# Reading the interface of a minibinder, mutant by mutant

Our target is an IraD/Gp25-like domain-containing protein from Pseudomonadota.

Target sequence: MTTPITYTSITAAHWQPALGTSGAVVEGLRDIDQSIRIILTTPKGADAHRPDFGSNLHLYIDWPVNRVTPHLVRETVDALRRWETRISVVQVQVLIEESQIRVRVQWRVADGVTQLTEVPYARAA

Starting binder: SKFEKLLDVIYDYLAEKKGEDYAENMVDILEDEAKDDFLLLLELLFIYGFTEEEYKEIMEKFNQ

This is the structural model for those sequences.
């Protein structure tokens, strides 16, 4: 199930802060979505000022498809837990199609609505 | 232990559905991440993309 990010956080009134999300939540969720994309697509070592930043997903590029999924999930969870501390990871799915692999992350902030970010992992045909 | 029993059930399930190599790699990672914590192992199944149907089948066999 995919939920559009922008519409899940639109309404919060100060009258009902316990029931809804604030108006600022949409911008925060976009920032987190982009952070997740950057973390997962940045190879560790690529940022000389932060050599540990990013992920080791790139190390599995040529691995056999029948072995790669649990490693991609573990690396995704590890990288996000280290570098995006505002979220809880709900589920990671590795989507394997004929010409590409994508990593789909379901995440949430605190007790908020589950959000979805999908990044291409890209495998050459 | 029930932790080890659950790992064995997960292995058998995955070996049948996706092959022994897949099952070995997935179970090795689940065991390492769960650190002998039965409840954490259950949570990791969801995090690692097991569907509700797969979870039900695994737990049905575990409870036999």
């Amino acid at each position: 199930m995919t939920t559009p990010i922008t519409y899940t956080s639109i309404t919060a009134a100060h009258w009902q802060p316990a029931l809804g999300t604030s108006g600022a939540v949409v911008e925060g969720l976009r920032d987190i979505d982009q952070s997740i994309r950057i973390i997962l697509t940045t190879p560790k070592g690529a940022d000389a000022h932060r050599p540990d930043f990013g992920s080791n997903l790139h190390l599995y590029i040529d691995w056999p498809v029948n072995r790669v999924t649990p490693h991609l999930v573990r690396e995704t969870v590890d990288a996000l837990r280290r570098w995006e501390t505002r979220i809880s990871v709900v589920q990671v799915q590795v989507l394997i199609e004929e010409s590409q692999i994508r990593v789909r992350v379901q995440w949430r902030v605190a007790d908020g609505v589950t959000q979805l970010t999908e990044v291409p992992y890209a495998r050459a045909a | 232990s029930k932790f080890e029993k659950l790992l064995d059930v997960i292995y058998d399930y995955l070996a049948e559905k996706k092959g022994e190599d897949y099952a070995e790699n997935m179970v090795d990672i689940l065991e390492d991440e769960a650190k002998d914590d039965f409840l954490l192992l259950l949570e990791l199944l969801f995090i690692y993309g097991f569907t509700e149907e797969e979870y039900k089948e695994i737990m049905e066999k575990f409870n036999q």

Every structure and effect on binding we discuss is computed, and none has been tested at the bench.

## 1. Asn25→His/Gly49→Asn

Here is the prediction for Asn25→His/Gly49→Asn: binding is sharply down from the parent, our best design so far. In the parent, Asn25 on helix 2 leans against target Arg67, while loop residue Gly49 grazes target Gln91 and Val92. The mutant cannot be placed reliably, so we have no new contacts to inspect, and we keep the parent.

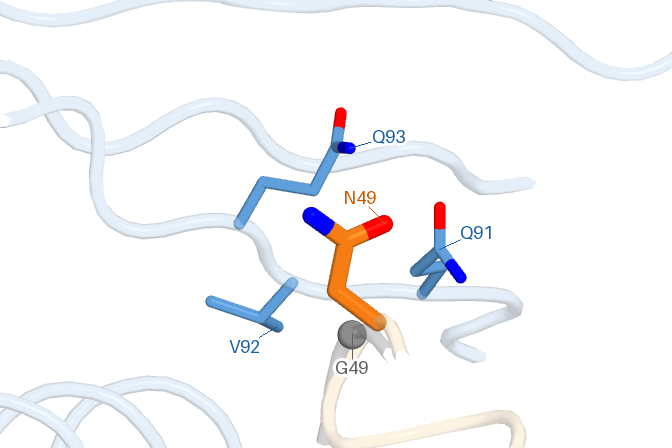
Gly49→Asn overlaid on the parent's pose, with the old residue gray, the new one orange, and target Gln91, Val92 and Gln93 blue. Here and below, any dashes link polar atoms that lie close in one sampled model; a bond that most other predictions lack is treated as absent in the text.

## 2. Lys2→Glu/Gly49→Asn

With Lys2→Glu/Gly49→Asn, the binder likely ranks far below the parent. Lys2, on helix 1, has no lasting contact with the target, and again no dependable pose emerges. Both rejected mutants share Asn49, which suggests that the loop needs glycine's small size or flexibility.

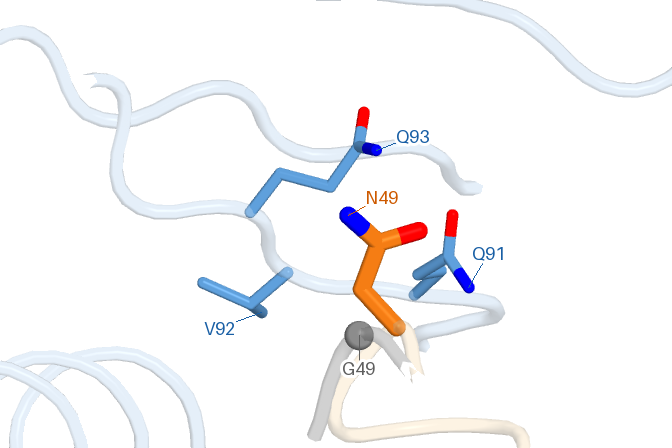
Gly49→Asn overlaid on the parent's pose, beside target Gln91, Val92 and Gln93.

## 3. Phe46→Gln/Phe50→Glu

For Phe46→Gln/Phe50→Glu, we compute much weaker binding. Phe46 on helix 3 rests on target Val90 and makes a backbone hydrogen bond to Gln91, which the binder's Phe50 brushes. With both rings replaced by polar groups, the pose becomes uncertain, perhaps through lost hydrophobic packing. The parent stays.

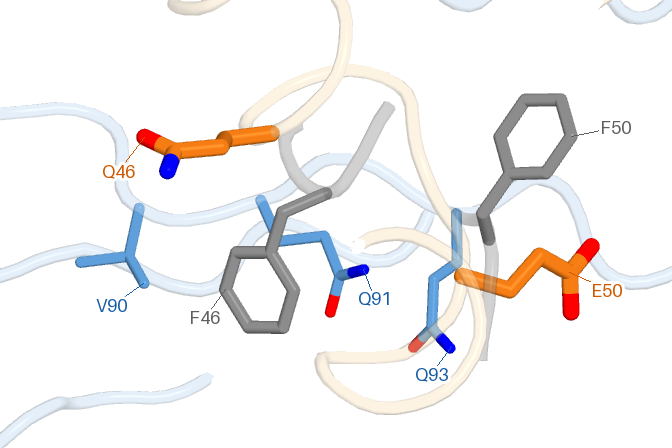
Phe46→Gln/Phe50→Glu with target Val90, Gln91 and Gln93.

## 4. Glu33→Lys/Phe50→Arg

The Glu33→Lys/Phe50→Arg mutant is expected to associate far less readily than the parent. It gives up Glu33's salt bridge to target Arg74 and puts a charge in the loop near target Gln91. Without a trustworthy pose we cannot divide the blame, and we drop both mutations.

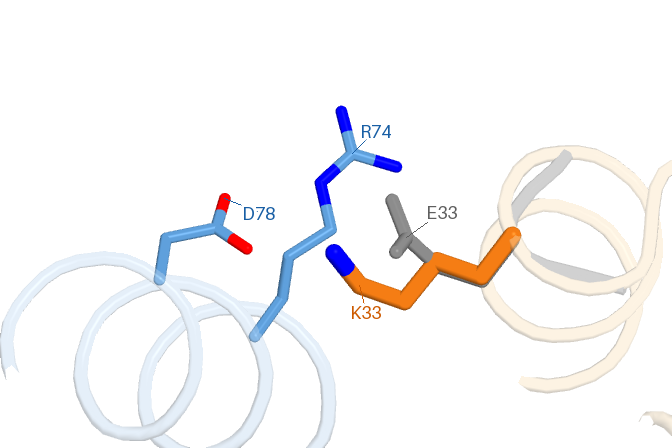
Glu33→Lys overlaid on the parent's pose, near target Arg74 and Asp78.

## 5. Phe46→Leu/Ile47→His

Next we model Phe46→Leu/Ile47→His, and it appears to impair binding severely. These helix 3 positions make backbone hydrogen bonds with target Gln91 and Val92 in the parent, but the mutant finds no convincing placement. A polar histidine may suit this spot poorly, though the missing phenyl ring could also matter. We keep neither.

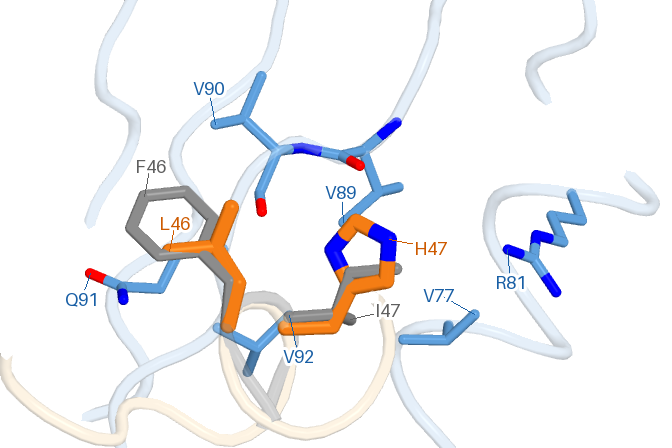
Phe46→Leu/Ile47→His overlaid on the parent's pose, near target Val77, Val90, Gln91 and Val92.

## 6. Tyr22→Leu/Asn25→Phe

The call for Tyr22→Leu/Asn25→Phe is that predicted binding falls steeply. In the parent, Tyr22 skims target Asn66 and Thr69, and Asn25 meets target Arg67. Phenylalanine might be too bulky at position 25, but the mutant's pose is too uncertain to tell. The parent stands.

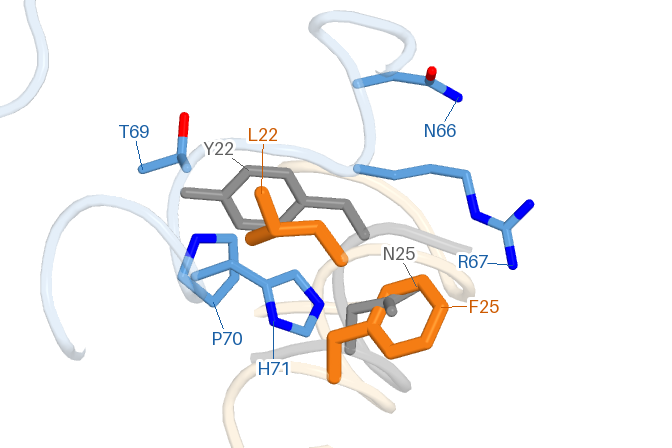
Tyr22→Leu/Asn25→Phe with target Asn66, Arg67, Thr69, Pro70 and His71.

## 7. Met26→Phe/Leu39→Glu

With Met26→Phe/Leu39→Glu, the binder is predicted to rank above the parent. Phe26 covers target Pro70 as methionine did, and neighboring Asn25 gains hydrogen bonds to the target's Arg67 backbone and His71. Aromatic rings often sit well against proline, which may explain the gain. Position 39, on helix 3, has no steady target contact either way, yet we cannot exclude a contribution from it. This mutant becomes the parent.

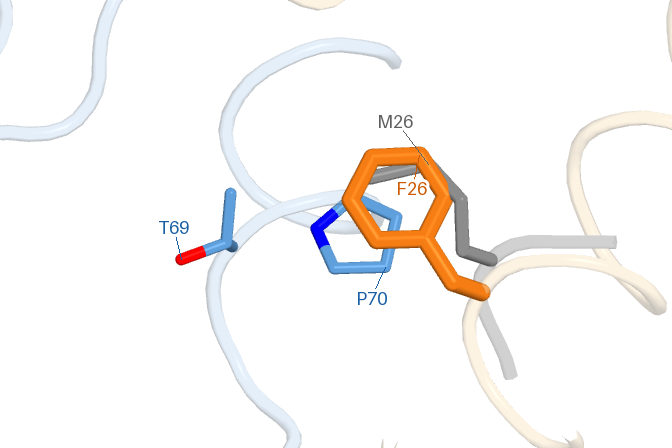
Met26→Phe with target Thr69 and Pro70.

## 8. Asn25→Ala/Glu33→Tyr

The computed result for Asn25→Ala/Glu33→Tyr is much weaker binding. Ala25 loses asparagine's hydrogen bonds and only grazes target Pro70 and His71. Tyr33 hydrogen-bonds to target Asp78, but gives up both the packing and the salt bridge with Arg74. From this pair alone, either mutation could be responsible, and we stay with the parent.

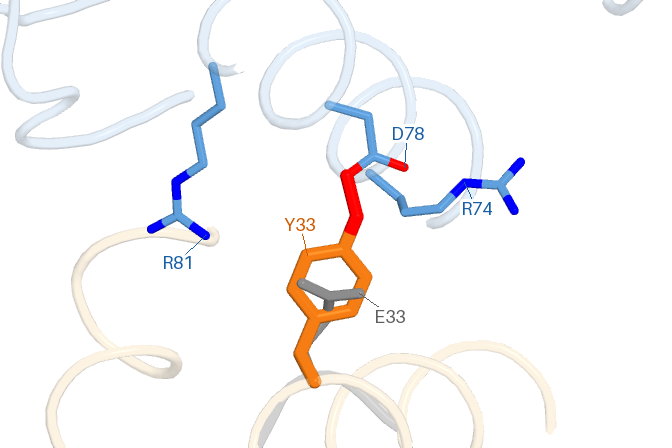
Glu33→Tyr near target Arg74, Asp78 and Arg81, with the parent overlaid on the mutant's pose.

## 9. Gly49→Ser

The Gly49→Ser mutant is predicted to associate much less readily than the parent, which we retain. Glycine lies lightly against target Gln91 and Val92, and serine alone is enough to leave the pose unresolved. Perhaps there is no room for a side chain, or the loop needs backbone angles that favor glycine. Either reading also fits the Asn49 mutants.

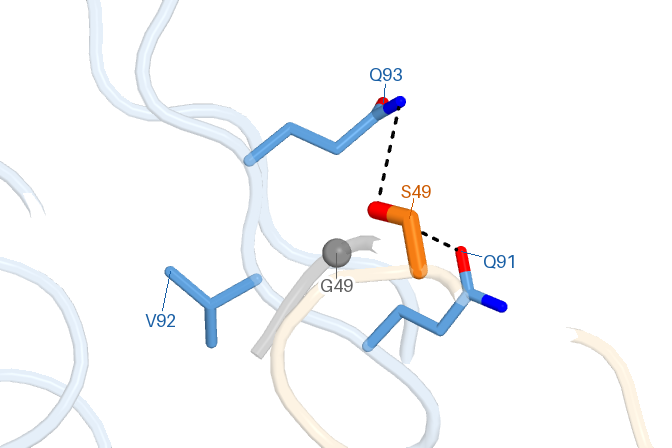
Gly49→Ser with target Gln91, Val92 and Gln93.

## 10. Tyr48→Leu

Here we model Tyr48→Leu, and it appears to weaken binding greatly. Tyr48 reaches from helix 3 across target Pro70, Val73 and Arg74, whereas the leucine mutant has no reliable placement. Hydrophobicity alone seems insufficient, and the site probably needs the ring's reach and breadth. We keep tyrosine.

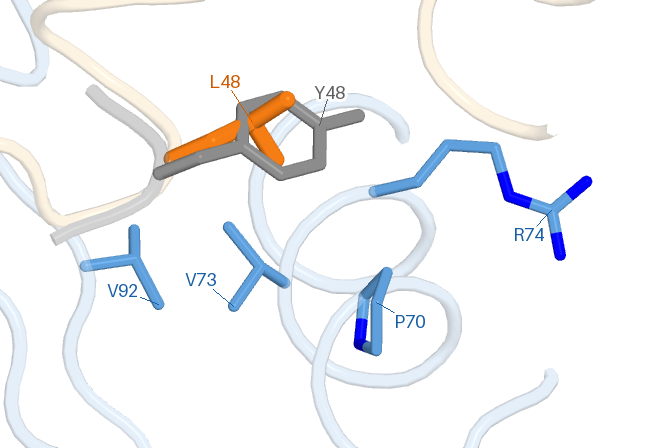
Tyr48→Leu with target Pro70, Val73, Arg74 and Val92.

## 11. Ile29→Leu

Here is the call for Ile29→Leu: modeled binding is far down. Both isomers touch target Pro70, His71 and Arg74, but the binder's Asn25 and Tyr48 lose their packing against target Arg67 and Pro70, respectively. Moving the side chain's branch may change how helix 2 sits, although the contacts hardly explain so large a drop. Isoleucine stays.

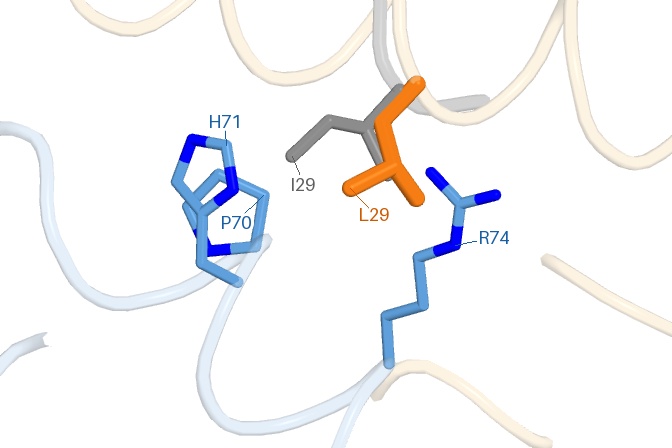
Ile29→Leu with target Pro70, His71 and Arg74.

## 12. Asn25→Ala

With Asn25→Ala, we expect the binder to rank above the parent. Alanine surrenders the hydrogen bonds to target Arg67 and His71 but still nestles against Arg67. The binder's Asp21 gains a backbone hydrogen bond to that arginine, while its Tyr22 trades packing against target Asn66 for a backbone hydrogen bond there and contact with Thr69. Its Tyr48 also slips off target Pro70.

A smaller side chain may let helix 2 settle more snugly, and we take this mutant as the parent. Notice that Tyr33 now looks like the liability in mutant 8.

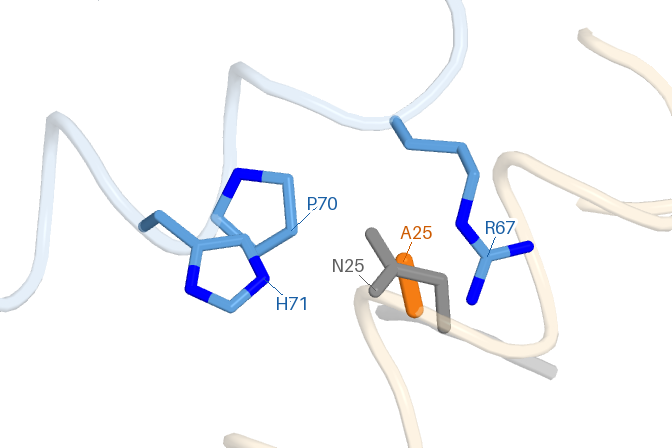
Asn25→Ala with target Arg67, Pro70 and His71.

## 13. Phe50→Tyr

For Phe50→Tyr, we compute far weaker binding. The loop's backbone hydrogen bond to target Gln91 survives. The losses are over on helix 2: Tyr22's backbone bond to target Asn66, and the contacts of Glu24 and Ala25 with target Arg67. How an added hydroxyl would cause this is unclear. We keep phenylalanine.

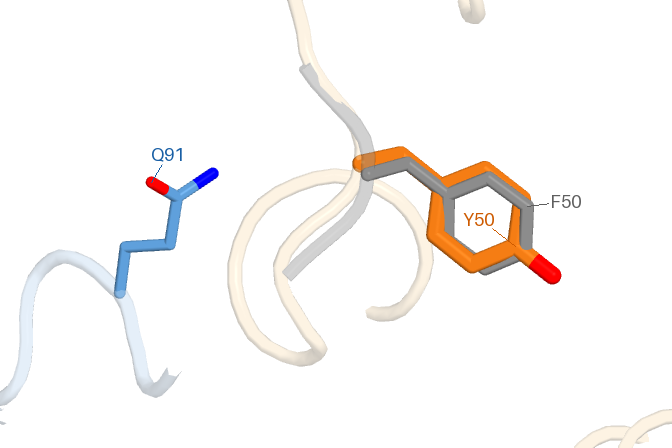
Phe50→Tyr with target Gln91.

## 14. Glu24→Gln

The Glu24→Gln mutant is expected to associate less readily than the parent. Glu24 forms a salt bridge with target Arg67, while glutamine, similar in size but neutral, makes no lasting contact. The binder's Asp21 also loses its salt bridge and backbone bond to that arginine. Charge seems to be what matters here, so glutamate stays.

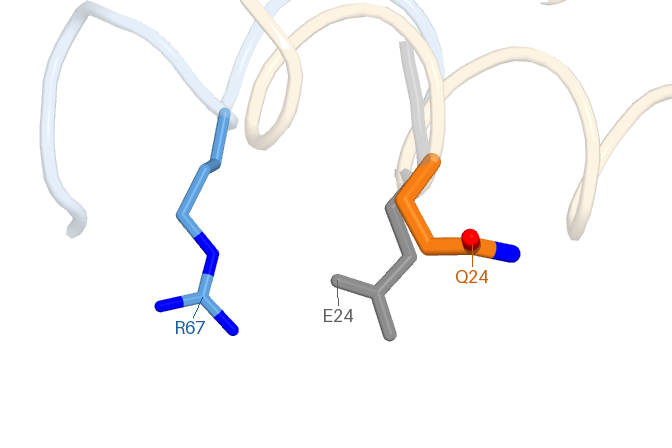
Glu24→Gln with target Arg67.

## 15. Glu33→Arg/Phe46→Ile

This time we model Glu33→Arg/Phe46→Ile, and it appears to leave binding about the same. Position 33 faces opposite charges on the target: glutamate pairs with Arg74 while sitting near Asp78, and arginine does the reverse. Both lie against Arg74. Ile46 keeps the backbone bond to target Gln91 but loses the ring's packing.

Elsewhere, helix 2 gains contact with target Pro70 and Val73 and loses hydrogen bonds to Asn66 and Arg67. These changes may cancel, and we keep the parent.

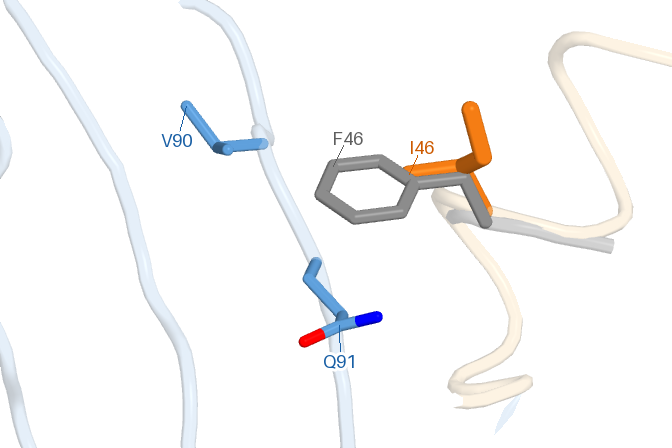
Phe46→Ile with target Val90 and Gln91.

## 16. Asp21→Glu/Phe26→Ile

The prediction for Asp21→Glu/Phe26→Ile is that binding drops sharply. Glu21 retains aspartate's contacts except the backbone bond to target Arg67, and Ile26 still meets target Pro70. However, the binder's Tyr22, Glu24 and Ile47 lose interactions with target Asn66, Arg67 and Val77, respectively. The longer acid or the missing ring may shift the binder, and we adopt neither.

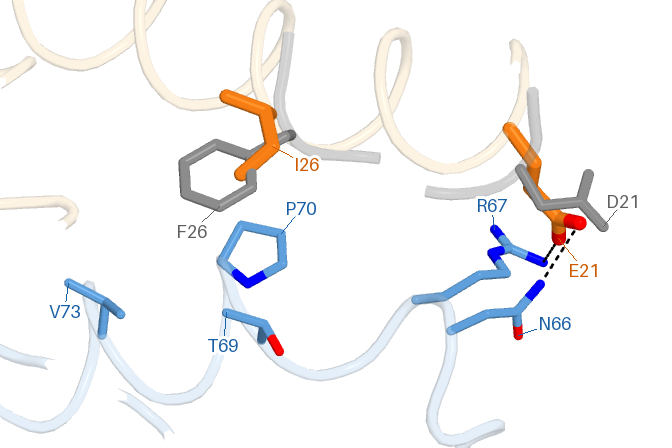
Asp21→Glu/Phe26→Ile with target Asn66, Arg67, Thr69, Pro70 and Val73.

## 17. Asp21→Gln/Ile47→Val

With Asp21→Gln/Ile47→Val, the binder is predicted to rank below the parent. Gln21 still hydrogen-bonds to target Asn66 but lets go of Arg67 entirely. Val47 preserves both the contact with target Val77 and the backbone bond to Val92. The lost charge is the likelier cause, though we have not isolated it. The parent stays.

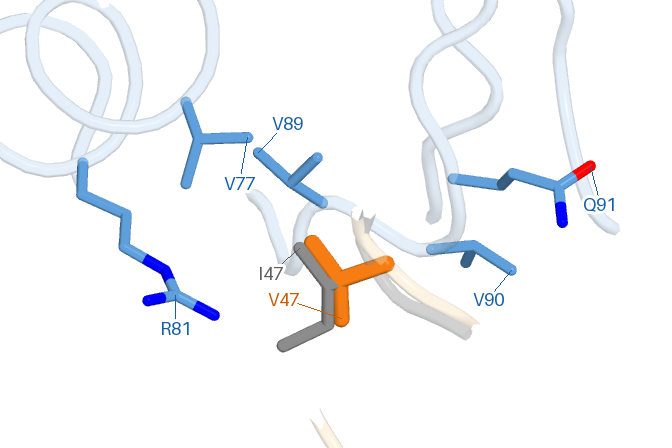
Ile47→Val near target Val77, Arg81, Val89, Val90 and Gln91, with the parent overlaid on the mutant's pose.

## What this target wants

Our best design is mutant 12, which carries Asn25→Ala/Met26→Phe/Leu39→Glu and is predicted to bind far better than the start.

Final binder: SKFEKLLDVIYDYLAEKKGEDYAEAFVDILEDEAKDDFELLLELLFIYGFTEEEYKEIMEKFNQ

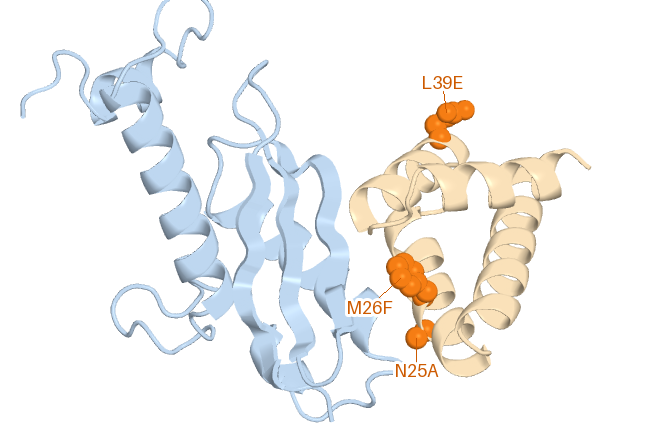
The whole final complex, with the target pale blue, the binder pale orange, and side chains that differ from the start as orange spheres.

Along the binder's helix 2, the predictions favor acids at 21 and 24 for target Arg67, with a small alanine at 25. They favor isoleucine at 29 against target Pro70, His71 and Arg74, and probably phenylalanine at 26, although its gain comes together with Glu39. The binder's Asp32 and Glu33 pair with target Arg74. Arginine at 33 is tolerated alongside Ile46, whereas tyrosine appears costly.

On helix 3 and the following loop, they favor hydrophobic residues at 46 and 47, tyrosine at 48 against target Val73, Arg74 and Val77, glycine at 49 and phenylalanine at 50. This stretch holds target Gln91 and Val92 through backbone hydrogen bonds.

The predictions argue against neutralizing the acids around target Arg67, removing the binder's ring at 48, or adding a side chain at 49. They also warn us about seemingly gentle swaps, since Ile29→Leu and Phe50→Tyr each bring a large loss in modeled binding.